# Reading the interface between a minibinder and BrxF

The surface this binder covered has a greasy centre and charged borders. A helix of the target presents exposed leucines beside a serine and a glutamine, with acidic and basic side chains nearby. The target is BrxF, a P-loop-containing protein of the BREX-3 system from Chloroflexota, and the sequence shown may be a single domain.

Target sequence: MHGSSIDETALDTAVSHFLASSPYHACLFLIHPEILRLKTAVSHLNRVYNWPTFSVGLELSQALLPIAPKQRSRQANRILPKLVKDYAPGPLLCADIDLLFEPSLSLDPLMLLRQISRQVTLVVGWPGTYQNGILAYAVPEHAHYRTWDSPDLCDHCLFPL

Starting binder, 83 residues: SLFLKLLKNLKLIFENYLDDPEFSSKIYEDTAKNTAESDLSEEDLKIFKKFFEAFEEGEEEIKEAVKEMEEIIKELEEEEEEN

The predicted pose of the binder on its target:
């Protein structure tokens, strides 16, 4: 339970630095392995900045479930940018991103989110860690654990909670 | 309405479970956790917990749950149209 608390001042400072830096791929990753802590951070930013919240899991599953399994990978790459585009220019608070890591969808979640962030400023709750230049989804014992070594992201785009 | 949106999503998951249980089960697990931790009222969460129990019980219970969710959705959509 104590892992759900956040340093609100540090978070607000990180967001301000991110926005001021104006990166070409305007995607800020809030990083923590615990989902409740990510929800707390997103809820804080929603309240303070009145930015809309977008549940990737909810929105994408609604679009993909009616689609034939063989088509879902290609459709996911098309559908997510289309759904997020309605929130341009952002910021948009993206939560519940676990579905992007489903192996049957064959996505590169980091690349996909970076590509979308050229048109919509994103603040993303990323369930994982960032240590020693390695961005990870989940923990090593997780079936869908995945890493990016030295991701092509600016220093202001990654904020461990 | 958050309740209506989540209920429609859960119904869709249940409907697809019979045809694609592995994909639907993964989405179900994520959805159930997120719903339980959402800002829904205690009464609304109690409704979802009933459907979560039905998912764990089996195919007949899933089919009955779909029918019940359909009725709740229909009633709520009619109420929203009356404004």
């Amino acid at each position: 339970m104590h892992g759900s608390s956040i340093d609100e001042t540090a978070l607000d400072t990180a967001v301000s630095h991110f926005l001021a830096s104006s990166p070409y791929h305007a995607c800020l990753f809030l990083i923590h392995p615990e989902i409740l802590r990510l929800k707390t951070a997103v809820s804080h930013l929603n309240r303070v900045y009145n930015w809309p919240t977008f549940s990737v899991g909810l929105e994408l599953s609604q679009a993909l479930l009616p689609i034939a399994p063989k088509q879902r990978s290609r459709q996911a790459n098309r559908i997510l940018p289309k759904l997020v585009k309605d929130y341009a220019p952002g910021p948009l608070l993206c939560a519940d991103i676990d579905l992007l890591f489903e192996p049957s969808l064959s996505l590169d979640p980091l690349m996909l989110l970076r590509q979308i962030s050229r048109q919509v400023t994103l603040v993303v709750g990323w369930p994982g860690t960032y240590q020693n230049g390695i961005l990870a989804y989940a923990v090593p014992e997780h079936a869908h654990y995945r890493t990016w070594d030295s991701p092509d992201l600016c220093d202001h785009c990654l904020f461990p909670l | 309405s958050l309740f209506l949106k989540l209920l429609k999503n859960l119904k869709l998951i249940f409907e697809n479970y019979l045809d694609d249980p592995e994909f639907s089960s993964k989405i179900y697990e994520d959805t159930a956790k997120n719903t339980a931790e959402s800002d829904l009222s205690e009464e609304d969460l109690k409704i979802f917990k009933k459907f979560f129990e039905a998912f764990e019980e089996g195919e007949e219970e899933i089919k009955e749950a779909v029918k019940e969710m359909e009725e709740i959705i229909k009633e709520l959509e009619e109420e929203e149209e009356e404004n």

All structures and binding outcomes here were computed, and none was measured.

At the start, the binder's first helix laid Lys5, Leu6 and Asn9 against target Leu58, and Leu12 and Asn16 against target Leu65. Asn9 also hydrogen-bonded to target Ser61. From the second helix, Phe23 and Ile27 met Leu65 too. Binder Lys5, Asp20 and Glu37 formed salt bridges with target Glu59, Arg72 and Lys39, respectively. A script chose the swaps, building each mutant from the best design so far, called the current lead.

## 1. Mutant K33R

In a word, the prediction for K33R was neutral. On the binder's second helix, Lys33 had only grazed target Ile35, whereas arginine formed a salt bridge with target Asp98. Exposed charge pairs often gain little over contact with water, which may explain the tie. The starting design remained the current lead.

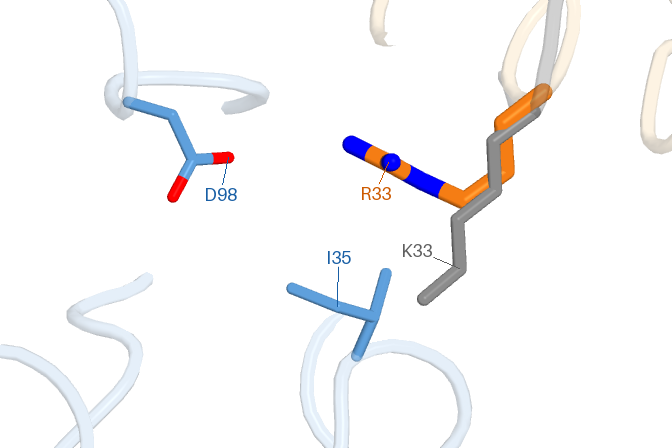
K33R, with the old side chain in gray, the new one in orange, and target Ile35 and Asp98 in blue. These views use one predicted model apiece and draw its polar contacts as dashes; some don't hold up in repeat predictions, and the text doesn't count them.

## 2. Mutant T31Q

Against the current lead, the T31Q mutant was predicted to bind tighter. Thr31, on the second helix, had no lasting contact. The longer glutamine hydrogen-bonded to the backbone of target Asp96 and rested against Asp98 and Leu99.

The binder also shifted: its Asn16 gained hydrogen bonds to target Arg72 and the Leu65 backbone, while its Asp20 lost the bridge to Arg72. Either the added reach or the new seating could have helped. T31Q was carried forward.

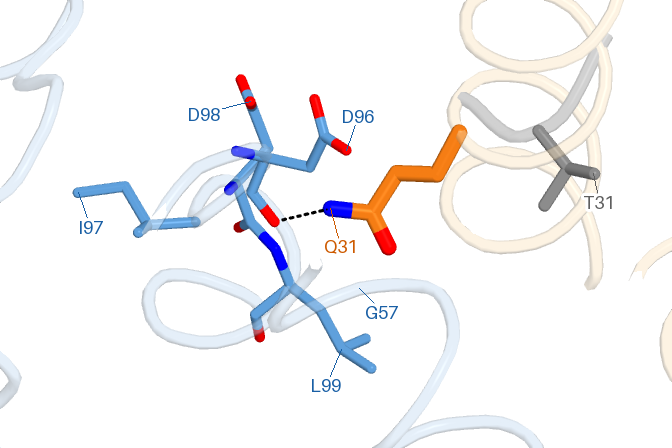
T31Q beside target Gly57, Asp96, Asp98 and Leu99.

## 3. Mutant N9L, N16K

Once N9L and N16K were in the sequence, predicted affinity was far lower. Both first-helix asparagines had made hydrogen bonds, Asn9 to target Ser61 and Asn16 to target Leu65 and Arg72. The mutant could not be placed reliably, so its contacts were unknown. Leucine's side chain cannot hydrogen-bond, and lysine might repel Arg72, but this pairing could not separate those possibilities. It was discarded.

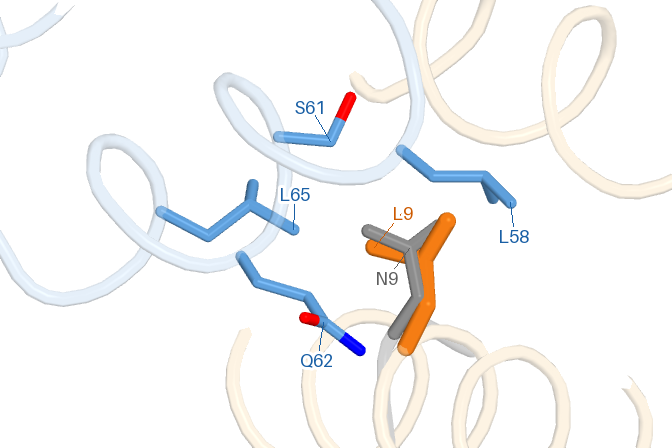
N9L beside target Leu58, Ser61, Gln62 and Leu65.

## 4. Mutant I27V

Due to I27V, the modelled interaction was reinforced. In the current lead, Ile27 on the second helix lay against target Asp98, Leu99 and Glu102. Valine, one carbon smaller, kept Asp98 and Leu99 but let go of Glu102, and binder Lys5 came off target Leu58. These losses do not explain the gain, though a smaller side chain may have fitted more comfortably. The swap was kept.

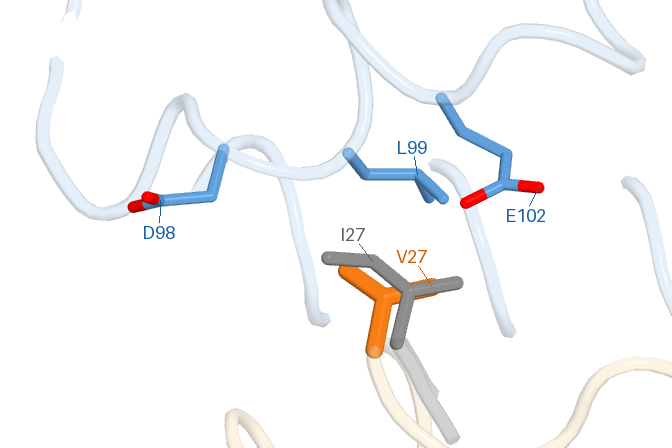
I27V with target Asp98, Leu99 and Glu102.

## 5. Mutant V27I, Q31T, E56D

Summed up briefly, the prediction for V27I, Q31T and E56D was much worse. This restored the starting sequence except for Asp56, on the third helix and out of contact. Gln31, which by now hydrogen-bonded to the backbone of target Gly57, gave way to a threonine with no steady partner. The binder shifted, and its residue 27 moved from target Asp98 and Leu99 to Ser61 and Leu65. Undoing two helpful swaps was the likeliest cause, and the current lead stood.

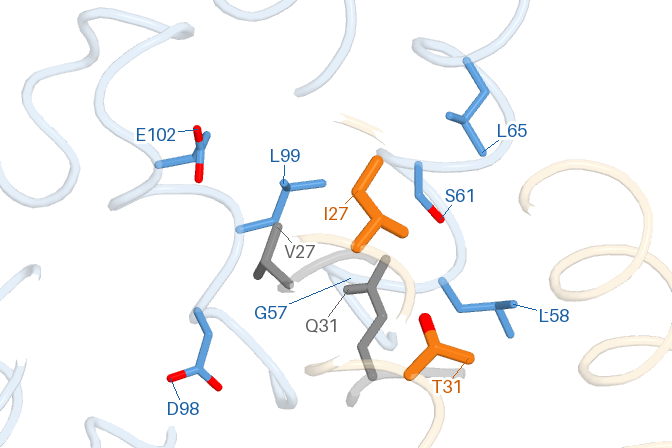
V27I and Q31T among target Gly57, Ser61, Leu65, Asp98 and Leu99.

## 6. Mutant L12V

Compared with the current lead, L12V was expected to bind far more weakly. Leu12, on the first helix, had covered target Leu65 and Pro66, and with valine no trustworthy arrangement emerged. Valine is shorter and less favourable in a helix, so it may have spoiled the local fit or the helix itself. Leucine stayed.

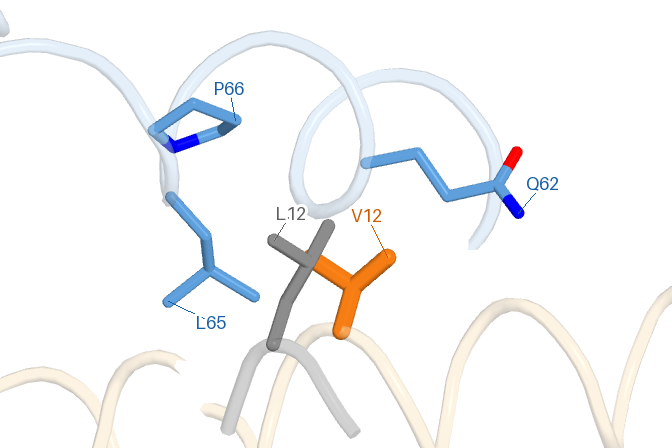
L12V near target Gln62, Leu65 and Pro66.

## 7. Mutant L2I, N9I, I13F

With L2I, N9I and I13F in the first helix, computed affinity fell steeply. Binder Leu2 and Ile13 had only brushed target Leu58 and Leu65, respectively, while Asn9 had touched Leu58 and bonded to Ser61. The mutant found no dependable placement. Losing that hydrogen bond or adding a bulky ring could have been responsible, but no swap was isolated, and none was kept.

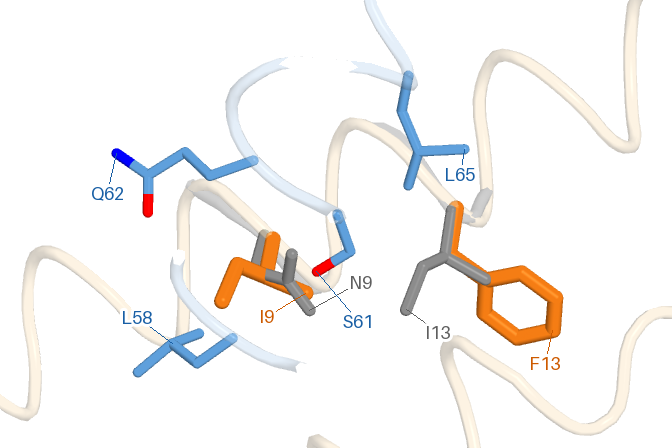
N9I and I13F, laid onto the earlier design's pose, with target Leu58, Ser61, Gln62 and Leu65.

## 8. Mutant N16K, K26I

Together, N16K and K26I strengthened the predicted interaction. Lys16 gave up asparagine's hydrogen bonds and lay against target Leu65, as lysine's long hydrocarbon stem allows. On the second helix, Ile26 met target Glu102, where Lys26 had lacked a partner.

The binder moved again. Its Asp20 regained the salt bridge to target Arg72, and its Phe23 settled against Leu64 and Arg72, although the bridge from binder Lys5 to target Glu59 was among the losses. Both swaps were carried forward, sharing the credit. Since lysine was tolerated here, N9L became the likelier culprit in mutant 3.

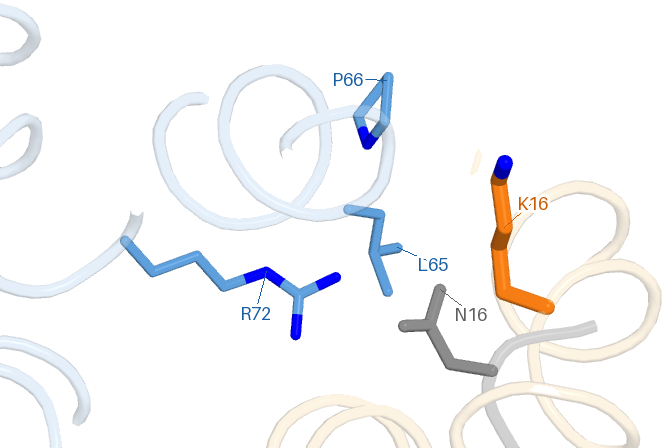
N16K with target Leu65, Pro66 and Arg72.

## 9. Mutant N9L, K49E

The computed verdict on N9L with K49E was far worse. Binder Asn9 had still been touching target Leu58 and bonding to Ser61, whereas Lys49, on the third helix, had no stable contact. No reliable complex emerged. Suspicion again fell on losing asparagine, although the charge reversal could have contributed. Both swaps were dropped.

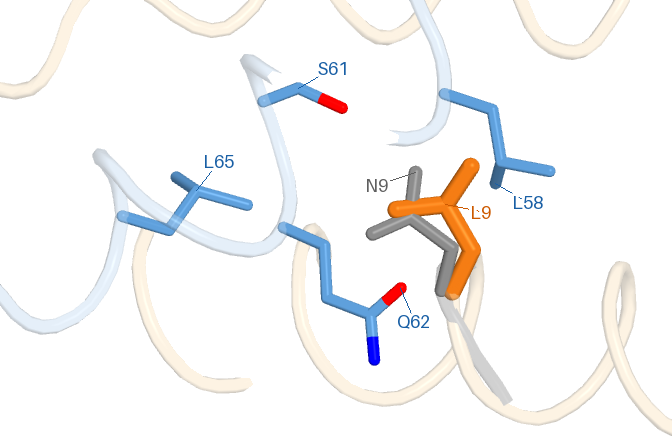
N9L, laid onto the earlier design's pose, near target Leu58, Ser61, Gln62 and Leu65.

## 10. Mutant N9L, Y17K, D19K

Set against the current lead, the N9L, Y17K and D19K mutant was predicted to bind much more weakly. Tyr17 and Asp19, late in the first helix, had not engaged the target, so Asn9 was again the only interface residue replaced. The binder's position became uncertain, consistent with target Ser61 needing a polar partner, though the added lysines could not be cleared. The current lead was unchanged.

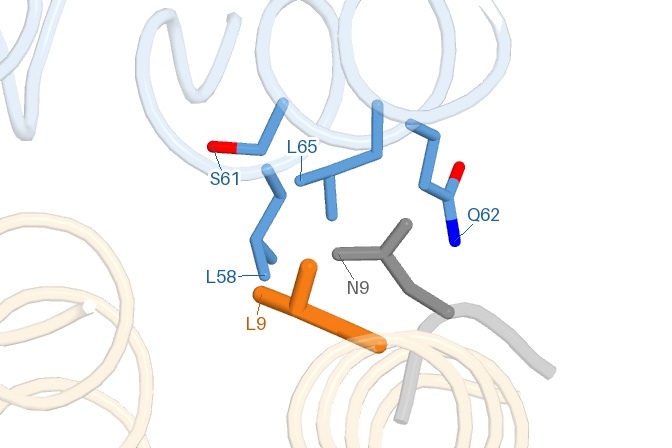
N9L with target Leu58, Ser61, Gln62 and Leu65.

## 11. Mutant S24A, F52A, E56D

Once S24A, F52A and E56D were in place, predicted affinity was higher. Ser24, on the second helix, had skimmed target Leu65, and alanine made no steady contact. Third-helix positions 52 and 56 were off the interface before and after.

Elsewhere, binder Asn9 gained contact with target Gln62, and Lys16 hydrogen-bonded to the Leu65 backbone while nearing the similarly charged Arg72. Binder Leu12 and Val27 eased off target Gln62 and Leu99, respectively. The benefit was probably indirect and could not be assigned to one swap. All three were kept.

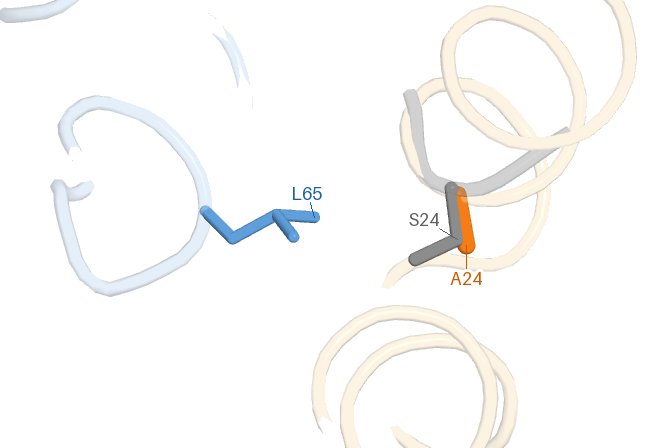
S24A beside target Leu65.

## 12. Mutant D30K

Due to D30K, the modelled interaction was severely undermined. Asp30, on the second helix, sat near target Asp98, an apparent repulsion. Lysine lay against Asp98 and Leu99 and formed a salt bridge with target Glu102. However, binder Lys33 lost the bridge it now made to Asp98, and binder Asn34 left target Asp96. The longer side chain may have cost its neighbours more than it added. Aspartate stayed.

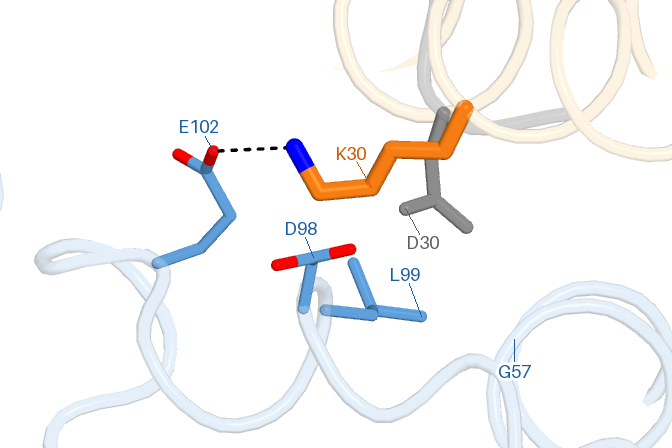
D30K among target Gly57, Asp98, Leu99 and Glu102.

## 13. Mutant N9Q, L12Y

In short, N9Q with L12Y came out far worse in the prediction. Gln9 preserved the contact with target Leu58 and the bond to Ser61, but lost Gln62. Tyr12 pressed on target Leu65 and Pro66, where leucine had by now made only glancing contact. Along the same helix, Leu6 and Ile13 lost their packing and Lys16 its hydrogen bond. The larger side chains may have propped the helix away from the target, and neither was retained.

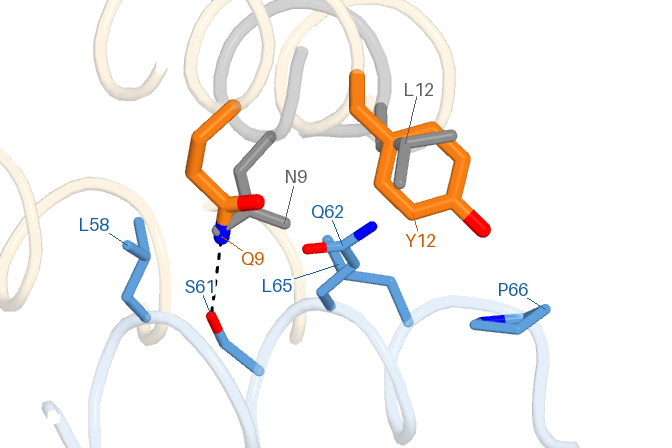
N9Q and L12Y with target Leu58, Ser61, Gln62, Leu65 and Pro66.

## 14. Mutant D30Y

Next to the current lead, D30Y was expected to bind far more weakly. Replacing the acid near target Asp98, tyrosine spread over Asp98, Leu99 and Glu102 and hydrogen-bonded to Glu102 and His144. Binder Leu6 came away from target Leu58, but the contacts do not readily explain so large a drop. The swap was discarded.

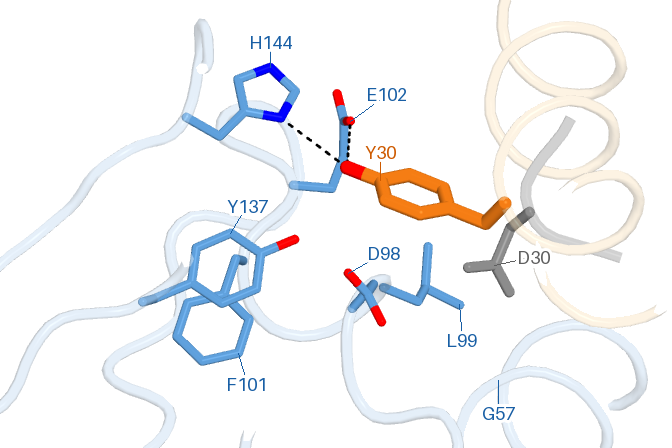
D30Y near target Asp98, Leu99, Glu102 and His144.

## 15. Mutant I13K

With I13K in the sequence, computed affinity was much lower. Ile13, on the first helix, had rested on target Leu65, and the lysine mutant could not be positioned with confidence. Burying a charge against leucine is costly, which plausibly disrupted this hydrophobic patch. Isoleucine stayed.

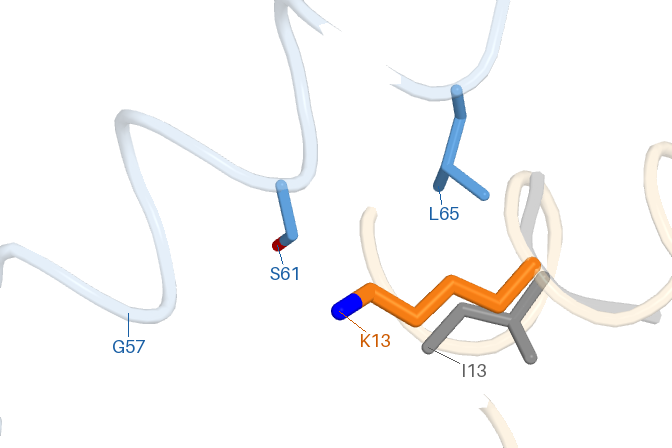
I13K, laid onto the earlier design's pose, with target Gly57, Ser61 and Leu65.

## 16. Mutant D30R

D30R greatly weakened the predicted interaction. Unlike aspartate, arginine lay against target Asp98 and Leu99. As with lysine, binder Lys33 and Asn34 lost their partners, and here Val27 also left target Leu65. Lysine, tyrosine and arginine are all larger than aspartate and all pressed on this patch, so crowding is a more consistent inference than charge alone. Asp30 was retained.

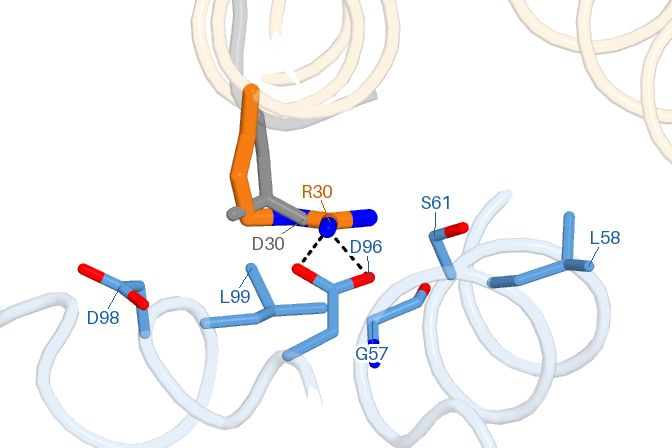
D30R among target Gly57, Ser61, Asp96, Asp98 and Leu99.

## 17. Mutant L76V

In a word, the computed effect of L76V was neutral. Neither leucine nor valine at this fourth-helix position made steady contact with the target, which probably explains the tie. The current lead stood.

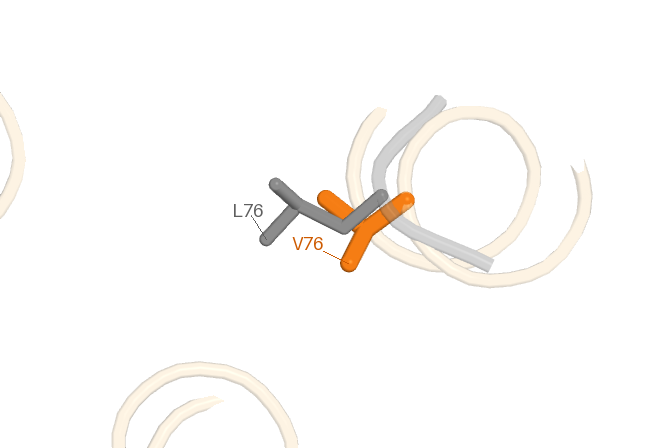
L76V, with no target residue close enough to be drawn.

## What this target wants from a binder

The best design was mutant 11, carrying N16K, S24A, K26I, I27V, T31Q, F52A and E56D. It was predicted to bind far better than the start, with a confidently modelled interface.

Final sequence: SLFLKLLKNLKLIFEKYLDDPEFASIVYEDQAKNTAESDLSEEDLKIFKKFAEAFDEGEEEIKEAVKEMEEIIKELEEEEEEN

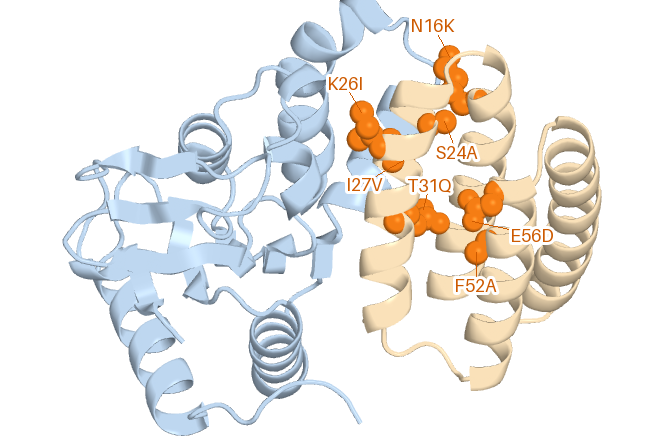
The final complex, with the target in pale blue, the binder in pale orange, and side chains that differ from the start as orange spheres.

The predictions favoured hydrophobic cover for the target's exposed leucines: binder Leu6 on Leu58, and Ile13, Phe23, Val27 and Lys16 around Leu65. Within that patch they favoured a compact polar residue, binder Asn9, bonded to target Ser61. Every mutant replacing it fared far worse, though each carried other swaps too.

At the borders, the favoured design paired binder Asp20 with target Arg72 and Lys33 with Asp98. Binder Ile26 rested on Glu102, Asn34 on Asp96, and Glu37 on Ile35 and Lys39. Valine at binder position 27 and glutamine at 31 each helped as single swaps, although Gln31 was not among the final steady contacts.

The predictions argued against valine at binder position 12, lysine at 13, hydrophobic replacements at 9, and enlarging 9 and 12 together. At position 30 they favoured the short aspartate over every larger residue tried, despite its acidic neighbour on the target and the new contacts those replacements made.